User: The target is peptide methionine sulfoxide reductase MsrA.

Target sequence: MPEEIATLAGGCFWCTEAAFKLLRGVLEVVPGYAGGHVPHPTYEEVCTGTTGHREAVQVRFDPGVLPYADLLRYFFAVHDPTSEDRQGPDVGPQYSPAIFYHSEEQKRVAEAVMRELAPLYPKPIATKLLPFTTFYPAEAYHRDYFARHPEAPYCRFVIAPKLEKARKAFKSLLRP

Starting minibinder: SKFDVDAMTREEVIDLIKSLVENGKWDDLREVARLLYKSPIYSDLFKKVSFILERHKDGELDPEEFYKMFQ

Structure prediction before any mutation:
Amino acid sequence: MPEEIATLAGGCFWCTEAAFKLLRGVLEVVPGYAGGHVPHPTYEEVCTGTTGHREAVQVRFDPGVLPYADLLRYFFAVHDPTSEDRQGPDVGPQYSPAIFYHSEEQKRVAEAVMRELAPLYPKPIATKLLPFTTFYPAEAYHRDYFARHPEAPYCRFVIAPKLEKARKAFKSLLRP
Amino acid sequence: SKFDVDAMTREEVIDLIKSLVENGKWDDLREVARLLYKSPIYSDLFKKVSFILERHKDGELDPEEFYKMFQ
Repeated sequence: MPEEIATLAGGCFWCTEAAFKLLRGVLEVVPGYAGGHVPHPTYEEVCTGTTGHREAVQVRFDPGVLPYADLLRYFFAVHDPTSEDRQGPDVGPQYSPAIFYHSEEQKRVAEAVMRELAPLYPKPIATKLLPFTTFYPAEAYHRDYFARHPEAPYCRFVIAPKLEKARKAFKSLLRP
Repeated sequence: SKFDVDAMTREEVIDLIKSLVENGKWDDLREVARLLYKSPIYSDLFKKVSFILERHKDGELDPEEFYKMFQ
């Protein structure tokens, strides 16, 4: 079965990396940058909010185990998809939600999931549905950030509660 | 707490952070991080300070990296 790639921006990529690593059928998660005009950006450059890039993750997954639709339902559940230019305490356009679709099928599935989920939110879904172009992997020290720095204040106060919520709400999709 | 970040301008808070890093006042910087997390105004700075503290803990804090994050 060919593996599939999804590219998703849902706020801080340390958070989204950690959240997607919990899912059964996810084979690899890479934090990085997507959608901007600056080639090969650094983390510090993206932090300024001026590069046009979003912090994003690229997820390699087995669609036979984890359908793209379920990956997206999880994606929408682990961040606030109605928030533009902000995600929780993190302010800036680099934290704006987006789906970068890799195919017409991914686009159609994303549109359907967004219509399905829209009634659940008090505000319109702000997530942009954009064609995938380029993904720039983040610097190595960003990889597995939560796993390597579990006692960092951001990890303790922001990431860990999000992961605990995900574990309780999506038990059937998660690794044992 | 000896710091009241919500009573300061953004420039003053950033200058405080820079001063604490430059003078090696890491315990004070950790307290500032705690206050920034709870701040209705400056919570966006919390992630940056948490990252700085972690890079310092790892012996990998680069001054160029540090200053760029606030520009």

All structures and binding effects here are model predictions, so experiments might show something different.

What does the binder mutation F51V do?

Expert: Computed binding goes down sharply, so the start remains the reference. F51, on helix 3, nestles among the target's W14, Y43, Y141, H142 and Y145. The variant has no reliable pose, probably because valine cannot fill that aromatic pocket.

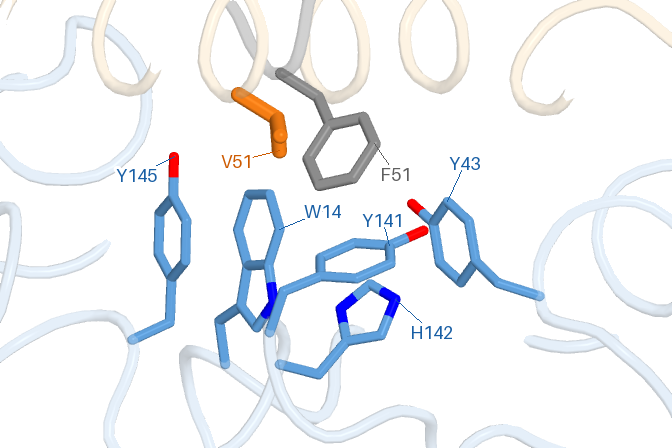
F51V, with the old side chain gray, the new one orange, and target W14, Y43, Y141, H142 and Y145 blue. Only one of the repeated predictions is pictured each time, with dashes for its possible hydrogen bonds; only those that persist from model to model count as bonds in the text.

User: What about E54T?

Expert: It is far superior by the score and becomes the reference. On helix 3, E54 hydrogen-bonds to target H149 and touches A152. Threonine stays against H149 but contacts and hydrogen-bonds to target Y145. A short, neutral side chain seems to fit better, even though binder Y37 loses its hydrogen bond to the target's F157 backbone.

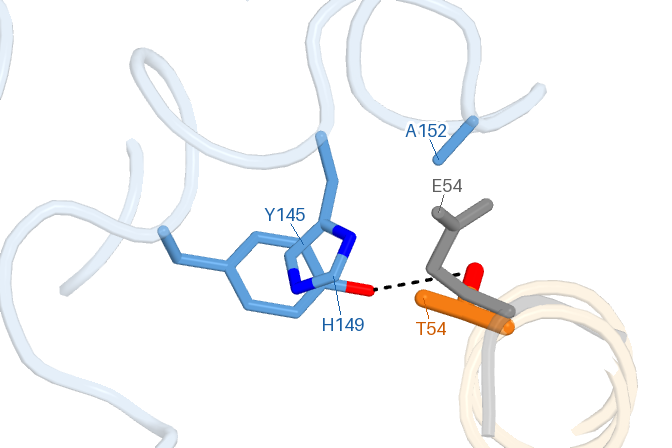
E54T beside target Y145, H149 and A152.

User: How does K48N fare on that reference?

Expert: Computed binding drops steeply. K48, on helix 3, only grazes target C47, yet the variant cannot be placed with confidence. The contacts do not explain this.

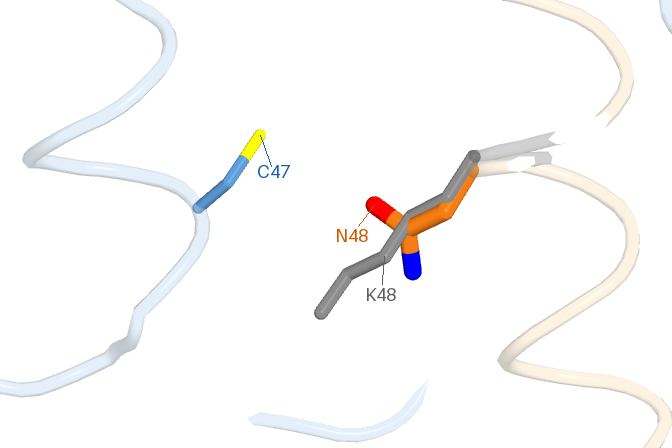
K48N laid onto the reference pose, near target C47.

User: And K47R together with R55K?

Expert: Computed binding is about unchanged, and the reference stays. K47, on helix 3, lies against target C12, W14 and Y154, with a salt bridge to E55 and a hydrogen bond to Y95. Arginine keeps these and adds a hydrogen bond to target Y43, while binder F46 reaches target V158. Either residue at binder position 55 rests on target Y141. Both mutations preserve a long, positive side chain, which may be why they are tolerated.

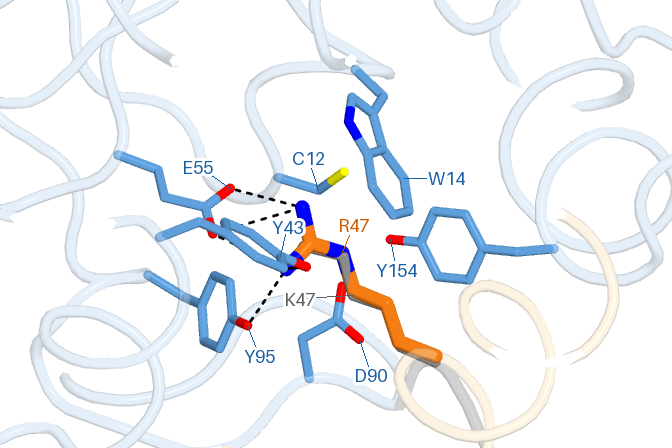
K47R among target C12, W14, Y43, E55, Y95 and Y154.

User: What happens with D44G and T54S?

Expert: The pair is inferior by the score. On helix 3, glycine keeps D44's backbone hydrogen bond to target P89 but loses its contact with V91. Serine still hydrogen-bonds to target Y145 without packing against it, and binder E65 loses touch with target E44. Thinner packing is a plausible cause, though the two effects cannot be separated.

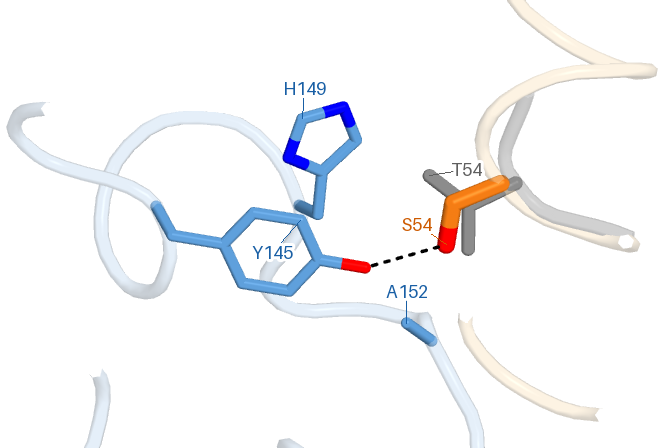
T54S with target Y145, H149 and A152.

User: What does K47G do?

Expert: It sends computed binding far down, leaving no dependable pose. Glycine has no side chain to pair with target E55, bond to Y95 or lie against W14, which suggests the lysine is an anchor.

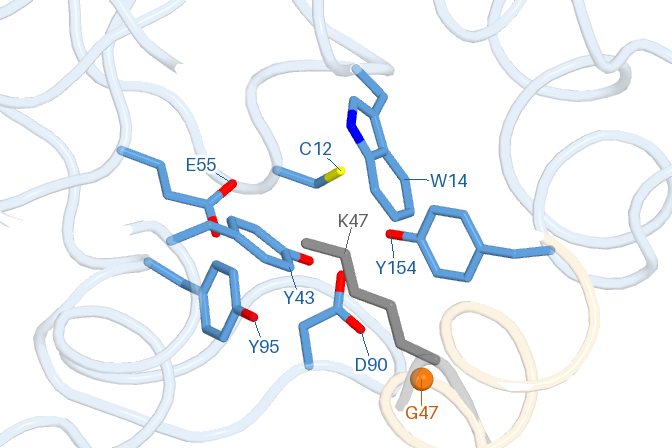
K47G on the reference pose, with target W14, E55, Y95 and Y154.

User: And K47I?

Expert: This variant is far inferior by the score. The binder is modelled in a different pose, with I47 against target A77, K165, A169 and F170. Presumably a branched hydrocarbon cannot replace lysine's reach and charge at the original site.

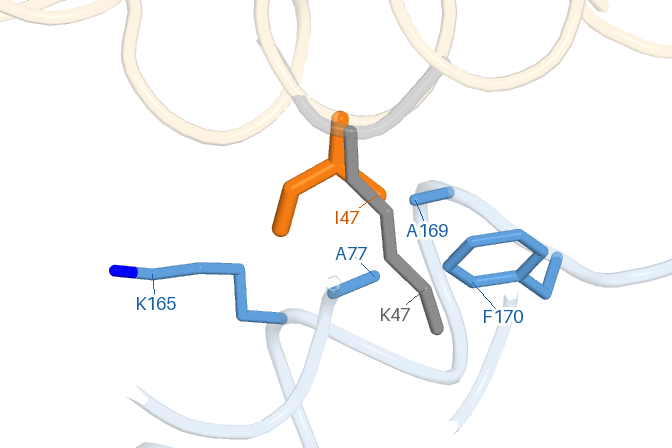
K47I near target A77, K165, A169 and F170, with the old binder laid onto the variant's pose.

User: How about D58N?

Expert: Computed binding goes down a long way, and no convincing pose emerges. D58, on helix 3, merely brushes target H149. Its negative charge may matter, but so faint a contact leaves the result unexplained.

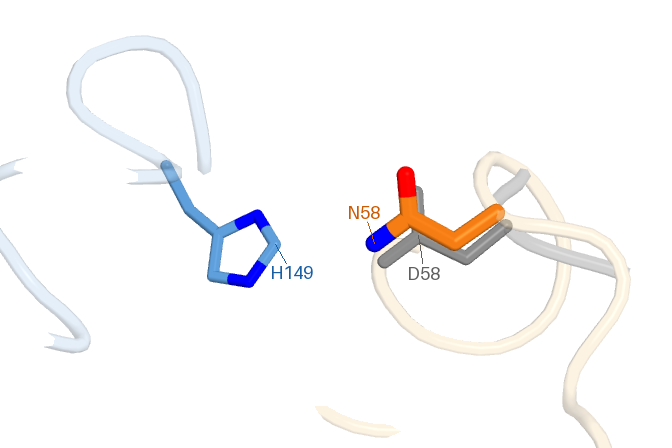
D58N next to target H149.

User: What comes of D44L?

Expert: Computed binding goes down. Leucine still touches target V91, but the backbone hydrogen bond to P89 disappears. The side chain may influence how this part of the helix meets the target loop.

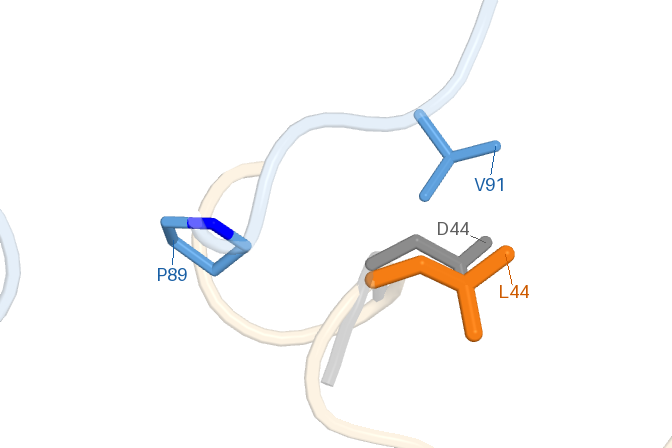
D44L beside target P89 and V91.

User: What about F46D with K47T?

Expert: By the score, it is far inferior, and its placement is uncertain. F46, on helix 3, normally covers target P153 and Y154. Aspartate brings charge to that largely nonpolar patch, while threonine cannot make K47's salt bridge with target E55. Either mutation could be responsible.

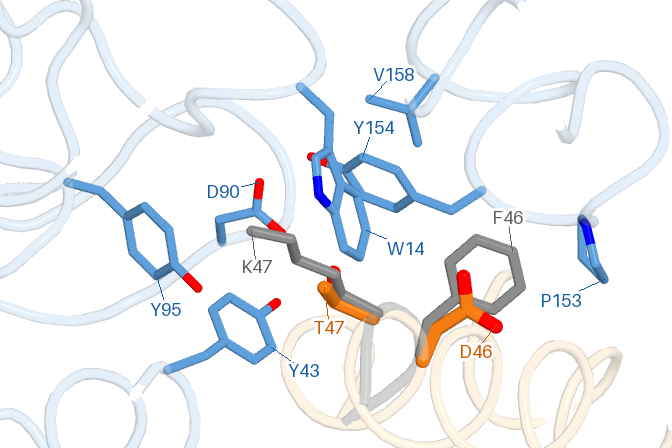
F46D and K47T on the reference pose, with target W14, Y95, P153 and Y154.

User: How does F51W compare?

Expert: Computed binding falls heavily. Tryptophan meets the same target rings as phenylalanine, and binder D58 gains contact with target Y141, so the contacts offer no clear reason. Taken with F51V, this suggests a pocket suited to phenylalanine's size and shape.

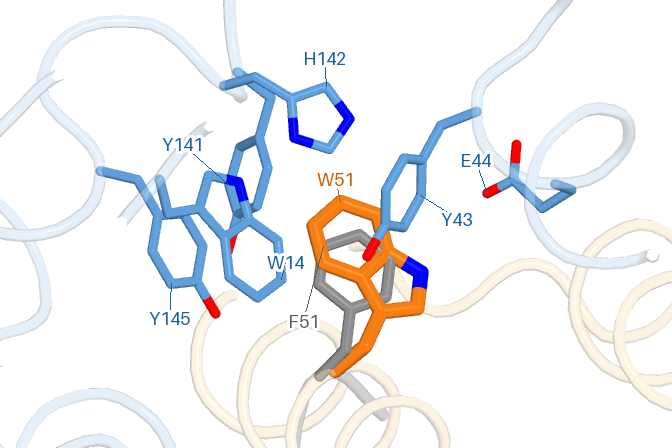
F51W among target W14, Y43, Y141, H142 and Y145.

User: And F46S plus R55E?

Expert: The variant is far inferior by the score, with no trustworthy pose. Serine removes the ring covering target P153 and Y154, and glutamate reverses the charge beside target Y141. Losing F46 may be costly, but it is not isolated here.

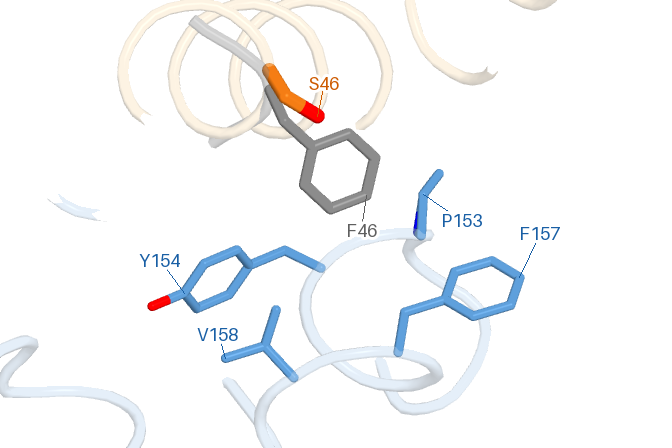
F46S on the reference pose, facing target P153, Y154, F157 and V158.

User: What does Y37N do?

Expert: It brings computed binding down. Y37, on helix 2, leans on target F157, which asparagine scarcely reaches. That hydrophobic ring probably prefers a larger partner.

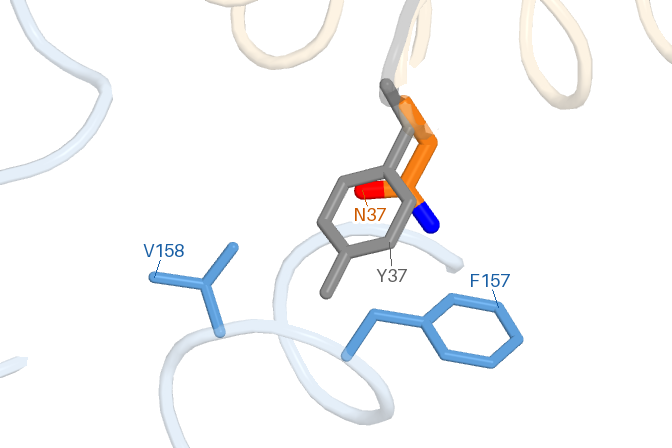
Y37N near target F157 and V158.

User: What about D44E?

Expert: It comes out inferior by the score. Glutamate retains the backbone hydrogen bond to target P89 and the contact with V91, and binder Y37 regains its bond to the target's F157 backbone. Nothing in these contacts explains the preference for aspartate.

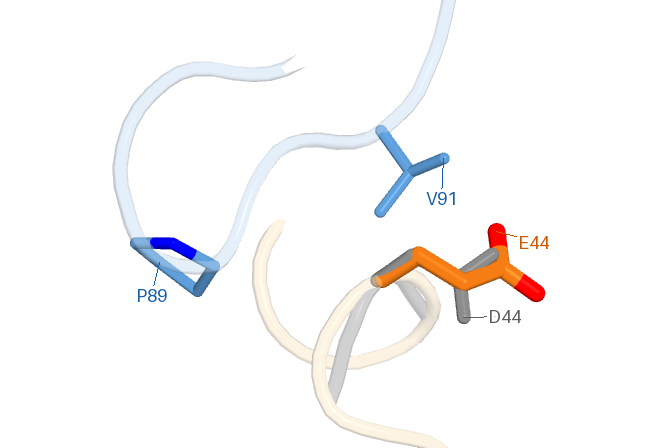
D44E with target P89 and V91.

User: How do Y37Q and F51W fare together?

Expert: Computed binding goes down greatly, and the pose is unresolved. Glutamine removes the ring facing target F157, while tryptophan adds bulk in the aromatic pocket. F51W alone is already very costly, so the share of Y37Q is unclear.

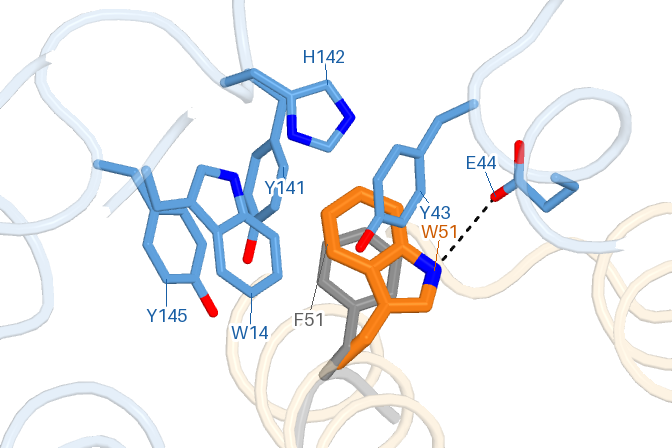
F51W in this variant, with target W14, Y43, Y141, H142 and Y145.

User: What happens with E65R?

Expert: Computed binding goes up strongly, and E65R joins E54T in the reference. E65, on helix 4, holds a negative charge close to the target's negative E44. Arginine forms salt bridges with target E44 and E139, likely turning repulsion into attraction. Binder F66 also settles against target E44.

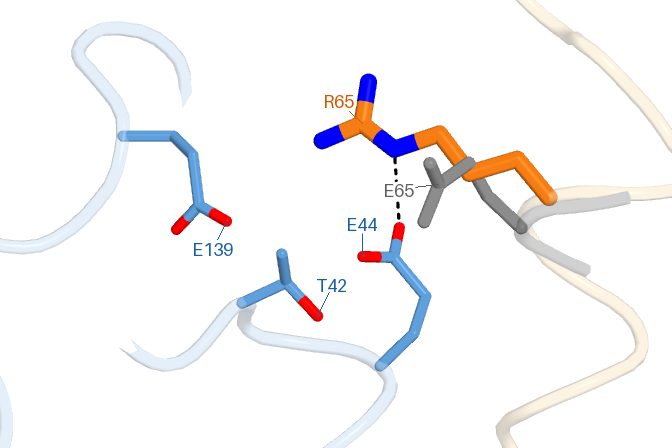
E65R beside target T42, E44 and E139.

User: And R34I with F66A?

Expert: The pair is superior by the score, so both enter the reference. On helix 2, R34 has no lasting target contact, whereas isoleucine rests on target F157. On helix 4, alanine gives up most of F66's contact with target E44. Binder R30 also meets target P153. Added hydrophobic packing may explain the gain, but neither mutation can be credited alone.

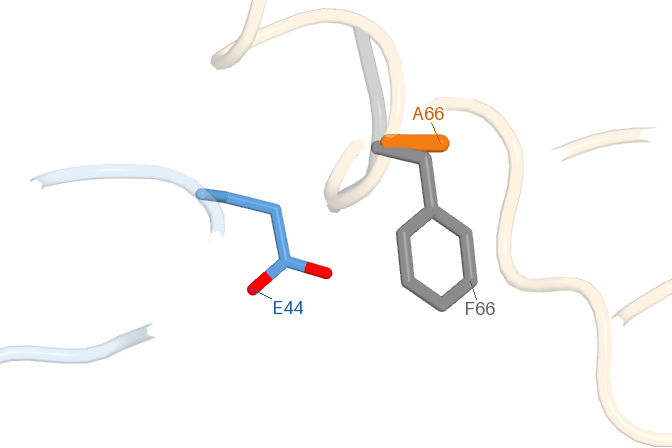
F66A near target E44.

User: What about T54F with R65Y?

Expert: Computed binding goes far down, and the reference stands. Phenylalanine reaches target W14 and Y141 but forfeits the hydrogen bond to Y145. Tyrosine trades the salt bridges with target E44 and E139 for a hydrogen bond to T42. Among other shifts, binder K47 loses its hydrogen bond to target Y95. The new contacts apparently cannot repay the lost polar ones, though each mutation's share is unknown.

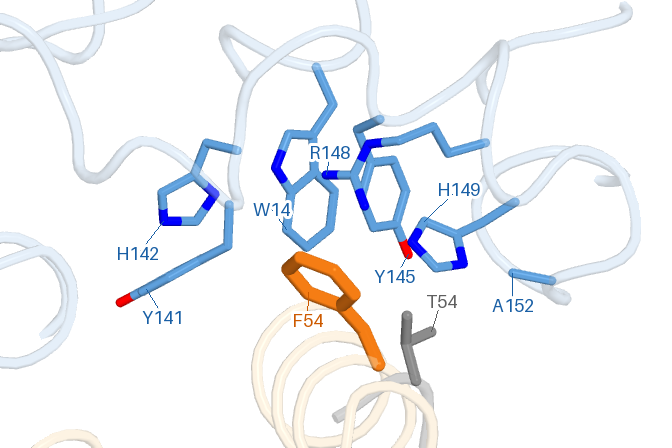
T54F among target W14, Y141, Y145 and H149.

User: Which design is best overall?

Expert: The one carrying R34I, E54T, E65R and F66A. It is far superior to the start by the score, and its interface is predicted with confidence.

Final sequence: SKFDVDAMTREEVIDLIKSLVENGKWDDLREVAILLYKSPIYSDLFKKVSFILTRHKDGELDPERAYKMFQ

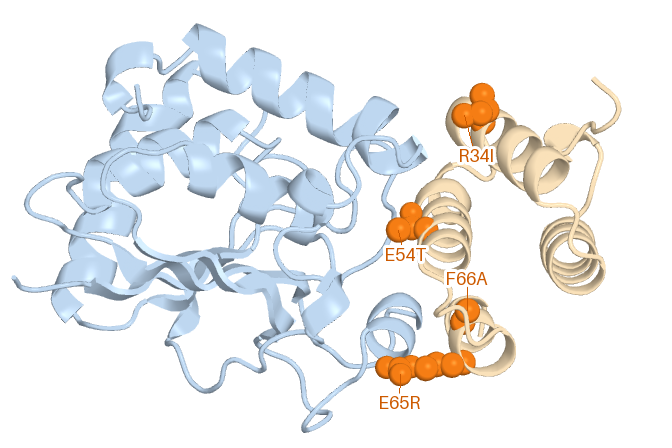
The whole final complex, with the target pale blue, the binder pale orange and side chains that differ from the start as orange spheres.

User: What does this target want from a binder?

Expert: The predictions favor an interface carried by helix 3. Position 51 suits phenylalanine, in the target's aromatic pocket, and position 47 needs a long, positive side chain reaching target E55 and Y95. Threonine at 54 offers both packing and a hydrogen bond to target Y145. F46 covers target P153 and Y154, though its importance is inferred only from paired mutations, and aspartate is preferred at 44, beside target P89 and V91.

On the flanks, they favor a positive residue at 65, facing target E44 and E139, and hydrophobic cover for target F157 from Y37 and possibly I34.

They disfavor shrinking or enlarging F51, a short or uncharged residue at 47, and glutamate at 54 or 65. Binder K48 and D58 are also best kept, since asparagine at either sharply lowers computed binding despite their minimal contact with the target.